# Mutating a minibinder against a PemK/MazF family toxin

The target is a type II toxin-antitoxin system PemK/MazF family toxin from Candidatus Nitrosotenuis sp. DW1.

Target sequence: MKKRVPKFEIRFEPGTIVHVSGGKFPGQEEQDHFYLIISEYSKIPANDTFICLPITSWESDDPFMIKINYNDLERGNLRKPSQVICDNIFTFLKEDVDSEKDKVTPIFYSKVTKLLKEKILKI

Starting binder: QRRFVFFSASILVEIFQELRKSGKITKENAKKIIKKVAEKNGIDFTDEDIDEFADFILSLFSQ

In silico complex, binder last:
């Protein structure tokens, strides 16, 4: 019997941190499989995919990375120093997500959208 | 086995620039531009990817 996680248990809303199962993805260490969702959840009809930014435990002075501090997390579930890589864009299938790890605070999420708009898109 | 798409934000910049130049900030036009830029850059977007990115792009544009 195959165990399924119903999609409604993970809302896939912006600011949600998820773990994506599977192998190593570009620009990641094997253990770095966390992603910050930036796509809208409430689309009708619901999409099978979502848009996200990778989270890494690798430290860098890269101007397109944003550090995630403990107080930026609603649950405090990231135990390693973590950074969002804002200039690397992924899409994944929702079915490839095996868990919801955390959510960032709305204030932290606004830092991400601000960086995307101001530093990357220059708007 | 598992499907994903990955690209750098420079592709996002190209889409935004084309959309601004067009002067037509609509979902239909955003989808056309995303498809064009994806094909030019060898990005294997499905129609669902294009739809998803169109909504995402417009959400950033409207702020």
């Amino acid at each position: 019997m195959k165990k399924r996680v119903p999609k409604f248990e993970i809302r896939f809303e912006p600011g949600t941190i998820v773990h994506v199962s599977g192998g190593k993805f570009p620009g990641q260490e094997e253990q770095d499989h966390f992603y910050l969702i930036i796509s809208e959840y409430s689309k009708i009809p619901a999409n099978d995919t979502f848009i996200c930014l990778p989270i890494t435990s690798w430290e860098s002075d890269d101007p397109f990375m944003i550090k995630i501090n403990y107080n930026d997390l609603e649950r405090g579930n990231l135990r390693k120093p973590s950074q969002v890589i804002c200039d690397n864009i992924f899409t994944f299938l929702k079915e490839d997500v095996d868990s919801e790890k955390d959510k960032v605070t709305p204030i932290f999420y606004s830092k991400v959208t601000k960086l995307l708009k101001e530093k990357i898109l220059k708007i | 086995q598992r499907r994903f798409v990955f690209f750098s934000a420079s592709i996002l910049v190209e889409i935004f620039q084309e959309l601004r130049k067009s002067g037509k900030i609509t979902k239909e036009n955003a989808k056309k531009i995303i498809k064009k830029v994806a094909e030019k850059n060898g990005i294997d977007f499905t129609d669902e990817d294009i739809d998803e990115f169109a909504d995402f792009i417009l959400s950033l544009f409207s702020q």

All structures and binding outcomes here are computer predictions, not measurements.

1. Should the binder mutations F6H and Q17H go into affinity maturation? Yes; they are predicted to boost binding and become the incumbent. On the binder's strand, H6 still packs against target P26 and F90, and now hydrogen-bonds to N88, a polar neighbour that phenylalanine only leaned on. Position 17, in the first helix, has no lasting contact either way, so H6 is the likelier contributor.

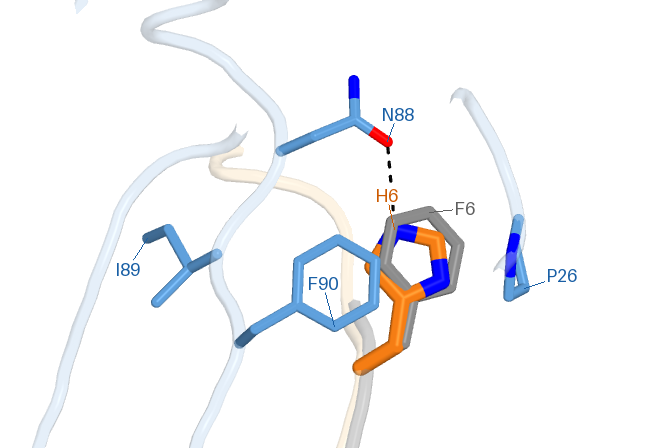
F6H beside target P26, N88, I89 and F90, with the old side chain gray, the new one orange and target residues blue. These views use one predicted model apiece and draw its polar contacts as dashes; a bond that most other predictions lack is treated as absent in the text.

2. With L12F and E48K, is it true that the binder no longer binds as well as the incumbent? True; predicted binding is far weaker. Position 12, in the first helix, still meets target I89. In the third helix, K48 removes a like-charge pairing with target D48, but trades backbone hydrogen bonds to D48 and T49 for one to A46. Either mutation could be responsible.

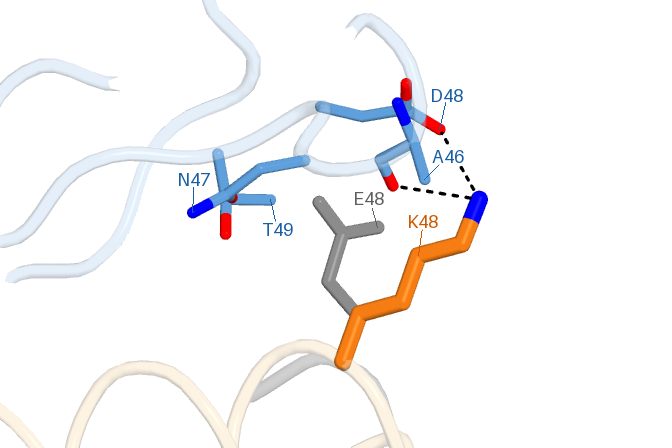
E48K with target A46, N47, D48 and T49.

3. How do F16Y and D49E affect complex formation? They are predicted to leave it about the same, so the incumbent stays. In the first helix, tyrosine preserves the ring's packing on target L121 and I123. In the third, the longer E49 reaches target T49 and hydrogen-bonds to T91, both of which aspartate only grazed.

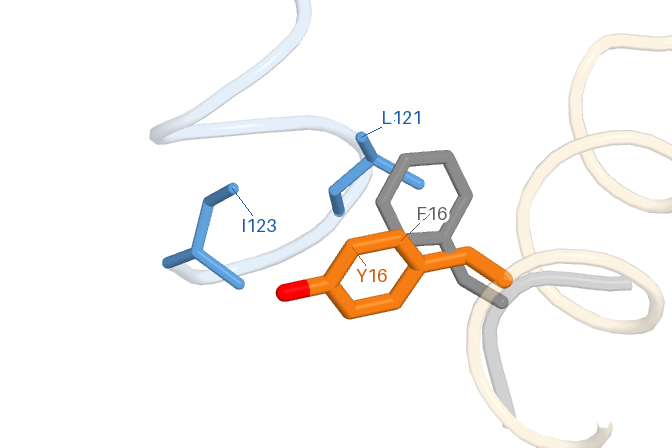
F16Y with target L121 and I123.

4. What do F4M and A9G do to the interaction? They loosen it greatly in the model. M4, in the binder's opening loop, keeps target F25, F90 and F92 but loses P26. G9, in the first helix, retains its backbone hydrogen bond to target D87 but stops packing on D87 and I120. Lost packing and glycine's flexibility may both matter.

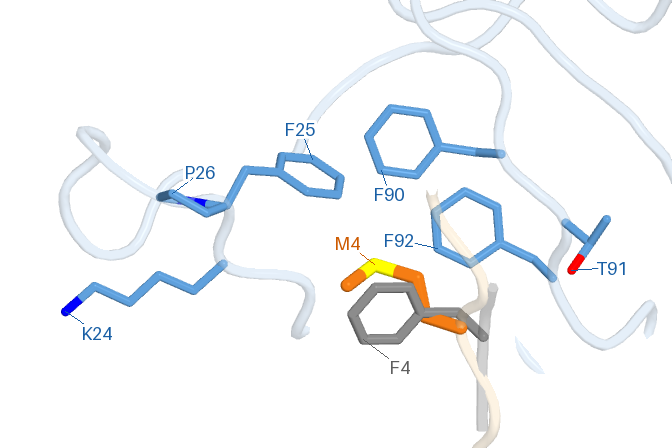
F4M with target K24, F25, P26, F90, T91 and F92.

5. Do D49E and F53W belong in affinity maturation? No; they are expected to undermine binding. Both lie in the third helix, where E49 now rests on target T91. W53 keeps phenylalanine's packing on target I51 and I89 and hydrogen-bonds to T91, while binder V5 loses a backbone hydrogen bond to that threonine. The larger ring may crowd the site.

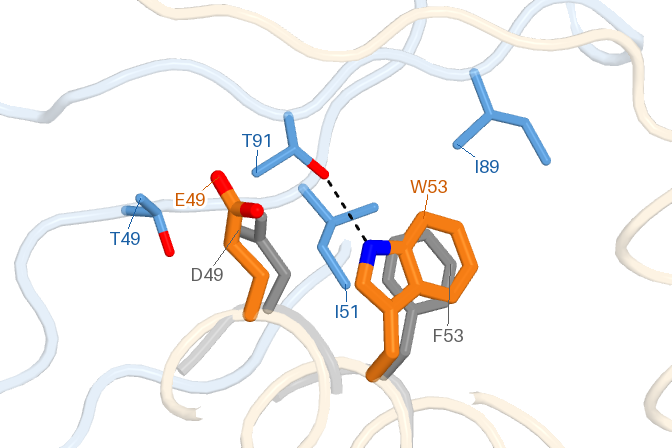
F53W and D49E with target T49, I51, I89 and T91.

6. True or false: with L12W and D49P, the binder falls short of the incumbent? True; it is predicted to bind much less well. W12 adds target L121 to its I89 contact, and P49 stays as marginal as aspartate. Binder F4 loses target F25. Tryptophan's bulk or proline's strain on the helix could outweigh the added packing.

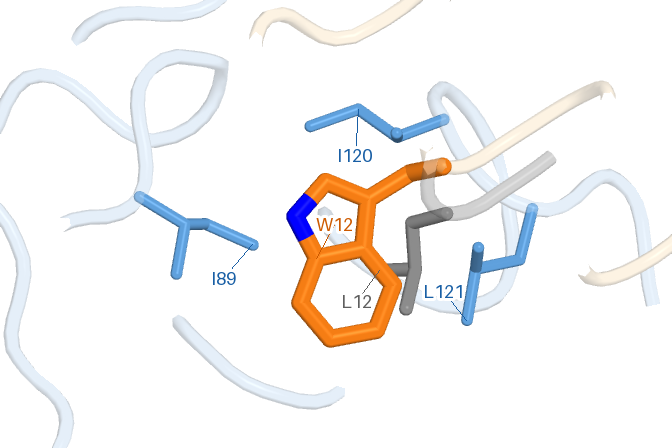
L12W with target I89, I120 and L121.

7. What happens to complex formation with F7M and F56L? It is predicted to be favoured, and this becomes the incumbent. On the strand, M7 preserves packing and backbone pairing with target I89. In the third helix, L56 still covers target I38 and I51. Binder A9 now reaches target I89, and binder L60 reaches L121, so slimmer side chains may let their neighbours settle closer.

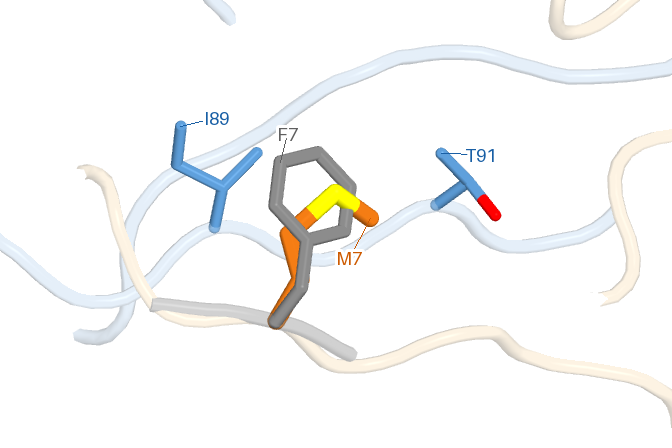
F7M with target I89 and T91.

8. What do H6Y and D49S do to the interaction? They loosen it, by the model's estimate. Y6 keeps the hydrogen bond to target N88 and the packing on F90, but loses F25. The short S49 gives up the hydrogen bond that aspartate makes to target T49 in the incumbent. Either loss might explain the decline.

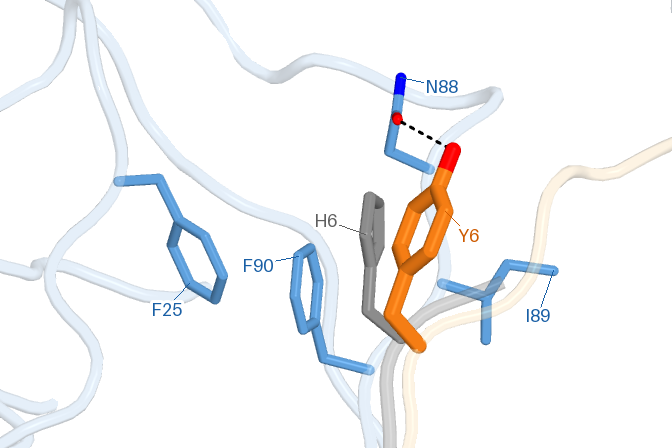
H6Y with target F25, N88, I89 and F90.

9. Should R20K and L60R go into affinity maturation? No; predicted binding drops sharply, and the model cannot place the binder reliably. In the incumbent, R20 of the first helix only brushes target I123, while L60 of the third packs on K117 and L121. A positive charge beside that lysine and leucine is a plausible culprit.

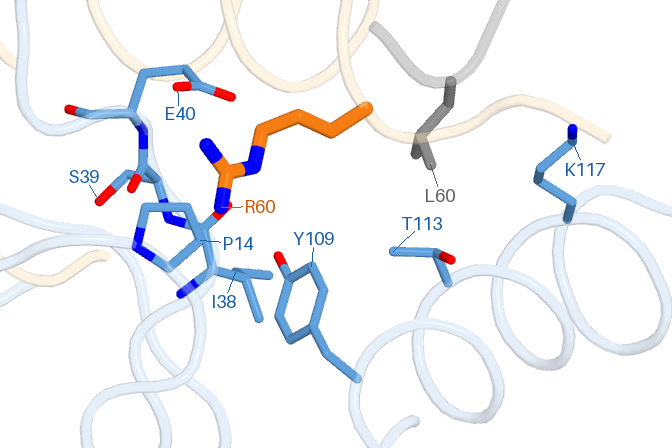
L60R laid onto the earlier design's pose, with target P14, I38, S39, E40, Y109, T113 and K117.

10. Is it true that R3H and L12S leave the binder weaker than the incumbent? True; it is predicted to be far weaker, with no dependable arrangement of the complex. R3, in the opening loop, had only glancing contacts, whereas L12 packed on target I89. A small polar serine probably cannot replace that hydrophobic support, though it is not tested alone.

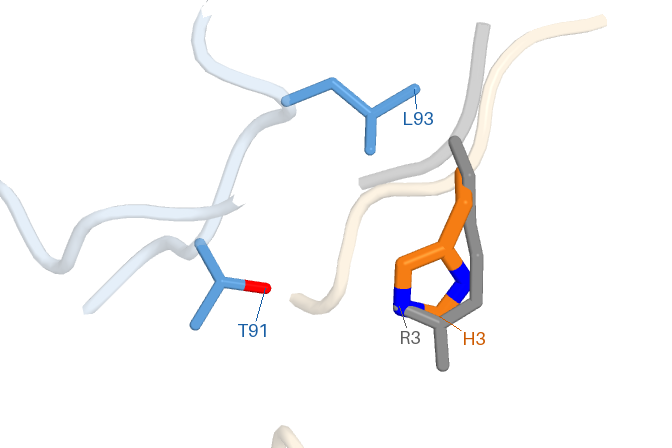
R3H with target T91 and L93.

11. How does complex formation respond to R2P and L60H? It is predicted to be strongly disfavoured. P2, in the opening loop, keeps target D96 and adds S21 and G22, but lacks arginine's complementary charge. H60 touches target T113 and K117 while losing L121, suggesting that a polar ring may fit this patch poorly.

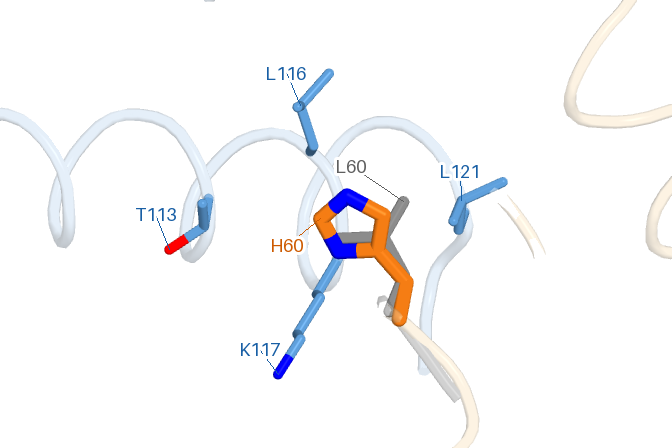
L60H with target T113, L116, K117 and L121.

12. What do V13M and L60Q do to the interaction? The model loosens it considerably. M13, in the first helix, keeps target I120 and adds K122. Q60 retains leucine's partners, target K117 and L121, although binder A9 loses I89. These contacts explain little, but burying a polar amide may be costly.

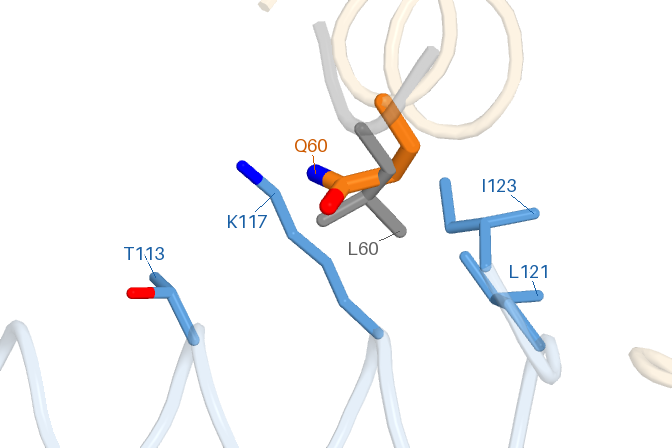
L60Q with target T113, K117, L121 and I123.

13. Should F4Y and V13L go into affinity maturation? They are optional; predicted binding hardly changes, and the incumbent stays. Y4 keeps target F90 and F92 and picks up F25 and P26, while L13 shifts from target I120 to L121. These similar side chains appear to be tolerated together.

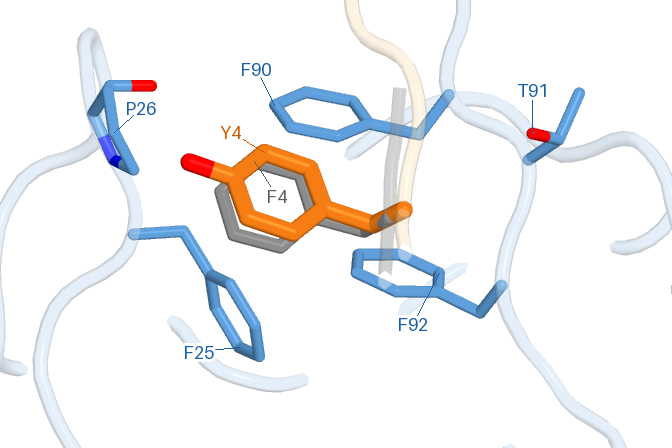
F4Y with target F25, P26, F90, T91 and F92.

14. True or false: with D49E alone, the binder no longer matches the incumbent? False; it is predicted to bind about as well, and the incumbent remains. Glutamate packs on target T49 and T91, moving the hydrogen bond from the former to the latter. This points to F53W as the liability in trial 5, albeit in an earlier background.

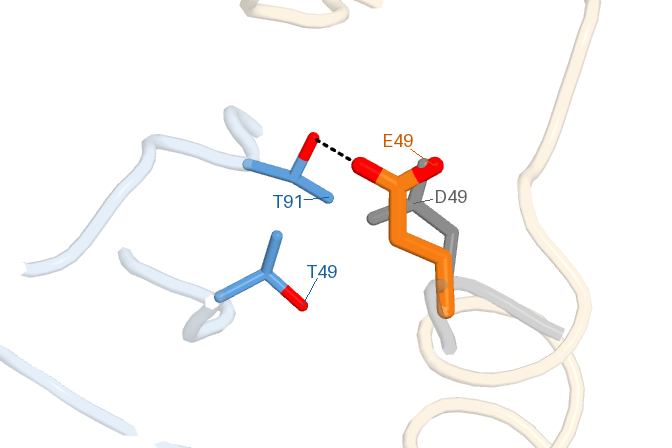
D49E with target T49 and T91.

15. How does L60F affect complex formation? It is predicted to favour it, giving a new incumbent. F60 keeps target K117 and L121 and adds L116, and as the only mutation it earns the credit. A larger nonpolar ring probably fills this patch better, consistent with the setbacks in trials containing arginine, histidine or glutamine here.

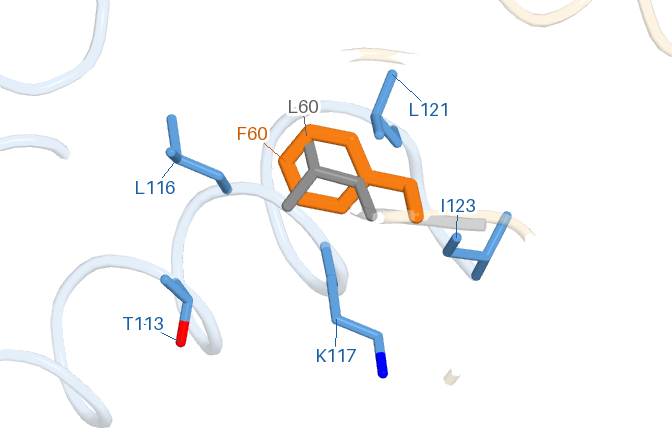
L60F with target T113, L116, K117, L121 and I123.

16. What do V5F and E52K do to the interaction? Nothing notable; it holds in the model, and the incumbent stays. On the strand, F5 keeps the backbone pairing with target T91. In the third helix, K52 gives up a salt bridge to target K43 and a hydrogen bond to N47, and approaches the like-charged K94. New packing on target S39, T49 and F50 may compensate.

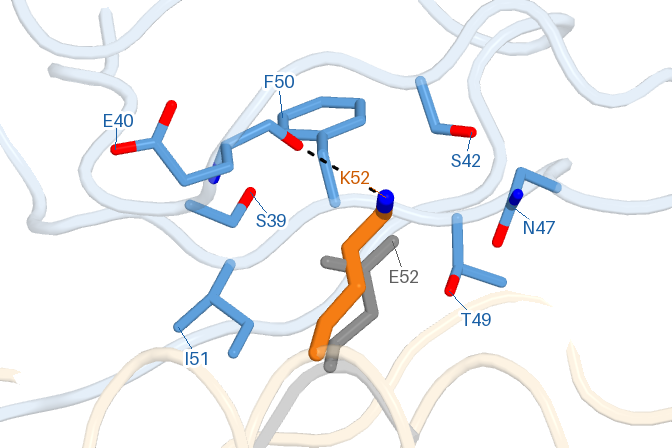
E52K with target S39, E40, S42, N47, T49, F50 and I51.

17. Do S8G and F16A belong in affinity maturation? No; they are expected to undermine binding severely. Position 8, on the strand, just skims target D87 either way. A16 keeps target L121 but cannot reach I123. Losing the ring probably leaves that hydrophobic surface uncovered, though glycine may also slacken the strand.

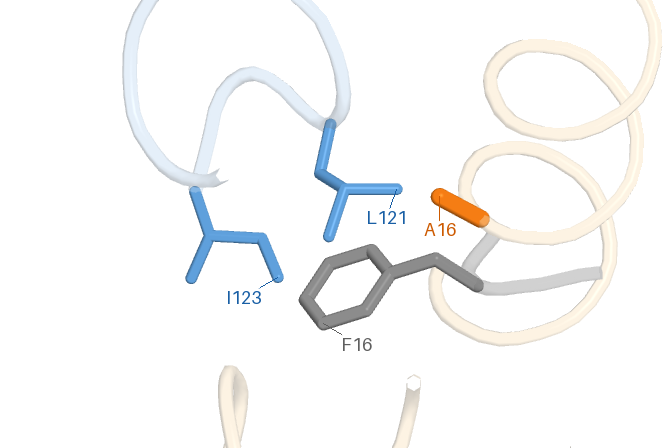
F16A with target L121 and I123.

The best design comes from trial 15. It carries F6H, F7M, Q17H, F56L and L60F, and is predicted to bind far better than the start.

Final binder: QRRFVHMSASILVEIFHELRKSGKITKENAKKIIKKVAEKNGIDFTDEDIDEFADLILSFFSQ

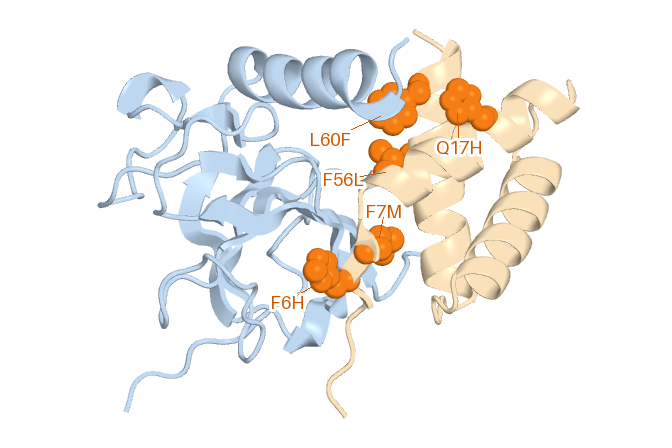
The whole final complex, with the target pale blue, the binder pale orange and side chains that differ from the start as orange spheres.

The predictions favour a binder whose backbone at positions 5, 7 and 9 pairs with target T91, I89 and D87. Alongside, they favour an aromatic at binder position 4 against target F90 and F92, and histidine at 6 to hydrogen-bond with N88.

Nonpolar side chains carry much of the remaining modelled interface. Binder M7, A9, L12, F53 and L56 cover the patch formed by target I38, I51 and I89. Binder V13, an aromatic at 16 and F60 cover target L116, K117, I120, L121 and I123, with F60 the best-supported single gain. Around the edge, acidic binder residues face target K43, N47 and T49, although position 52 tolerates lysine alongside V5F.

The predictions discourage polar or charged residues at binder position 60, serine or bulky rings at 12, tryptophan at 53, and trimming 9 or 16. Those warnings all come from paired mutations, so each remains an inference.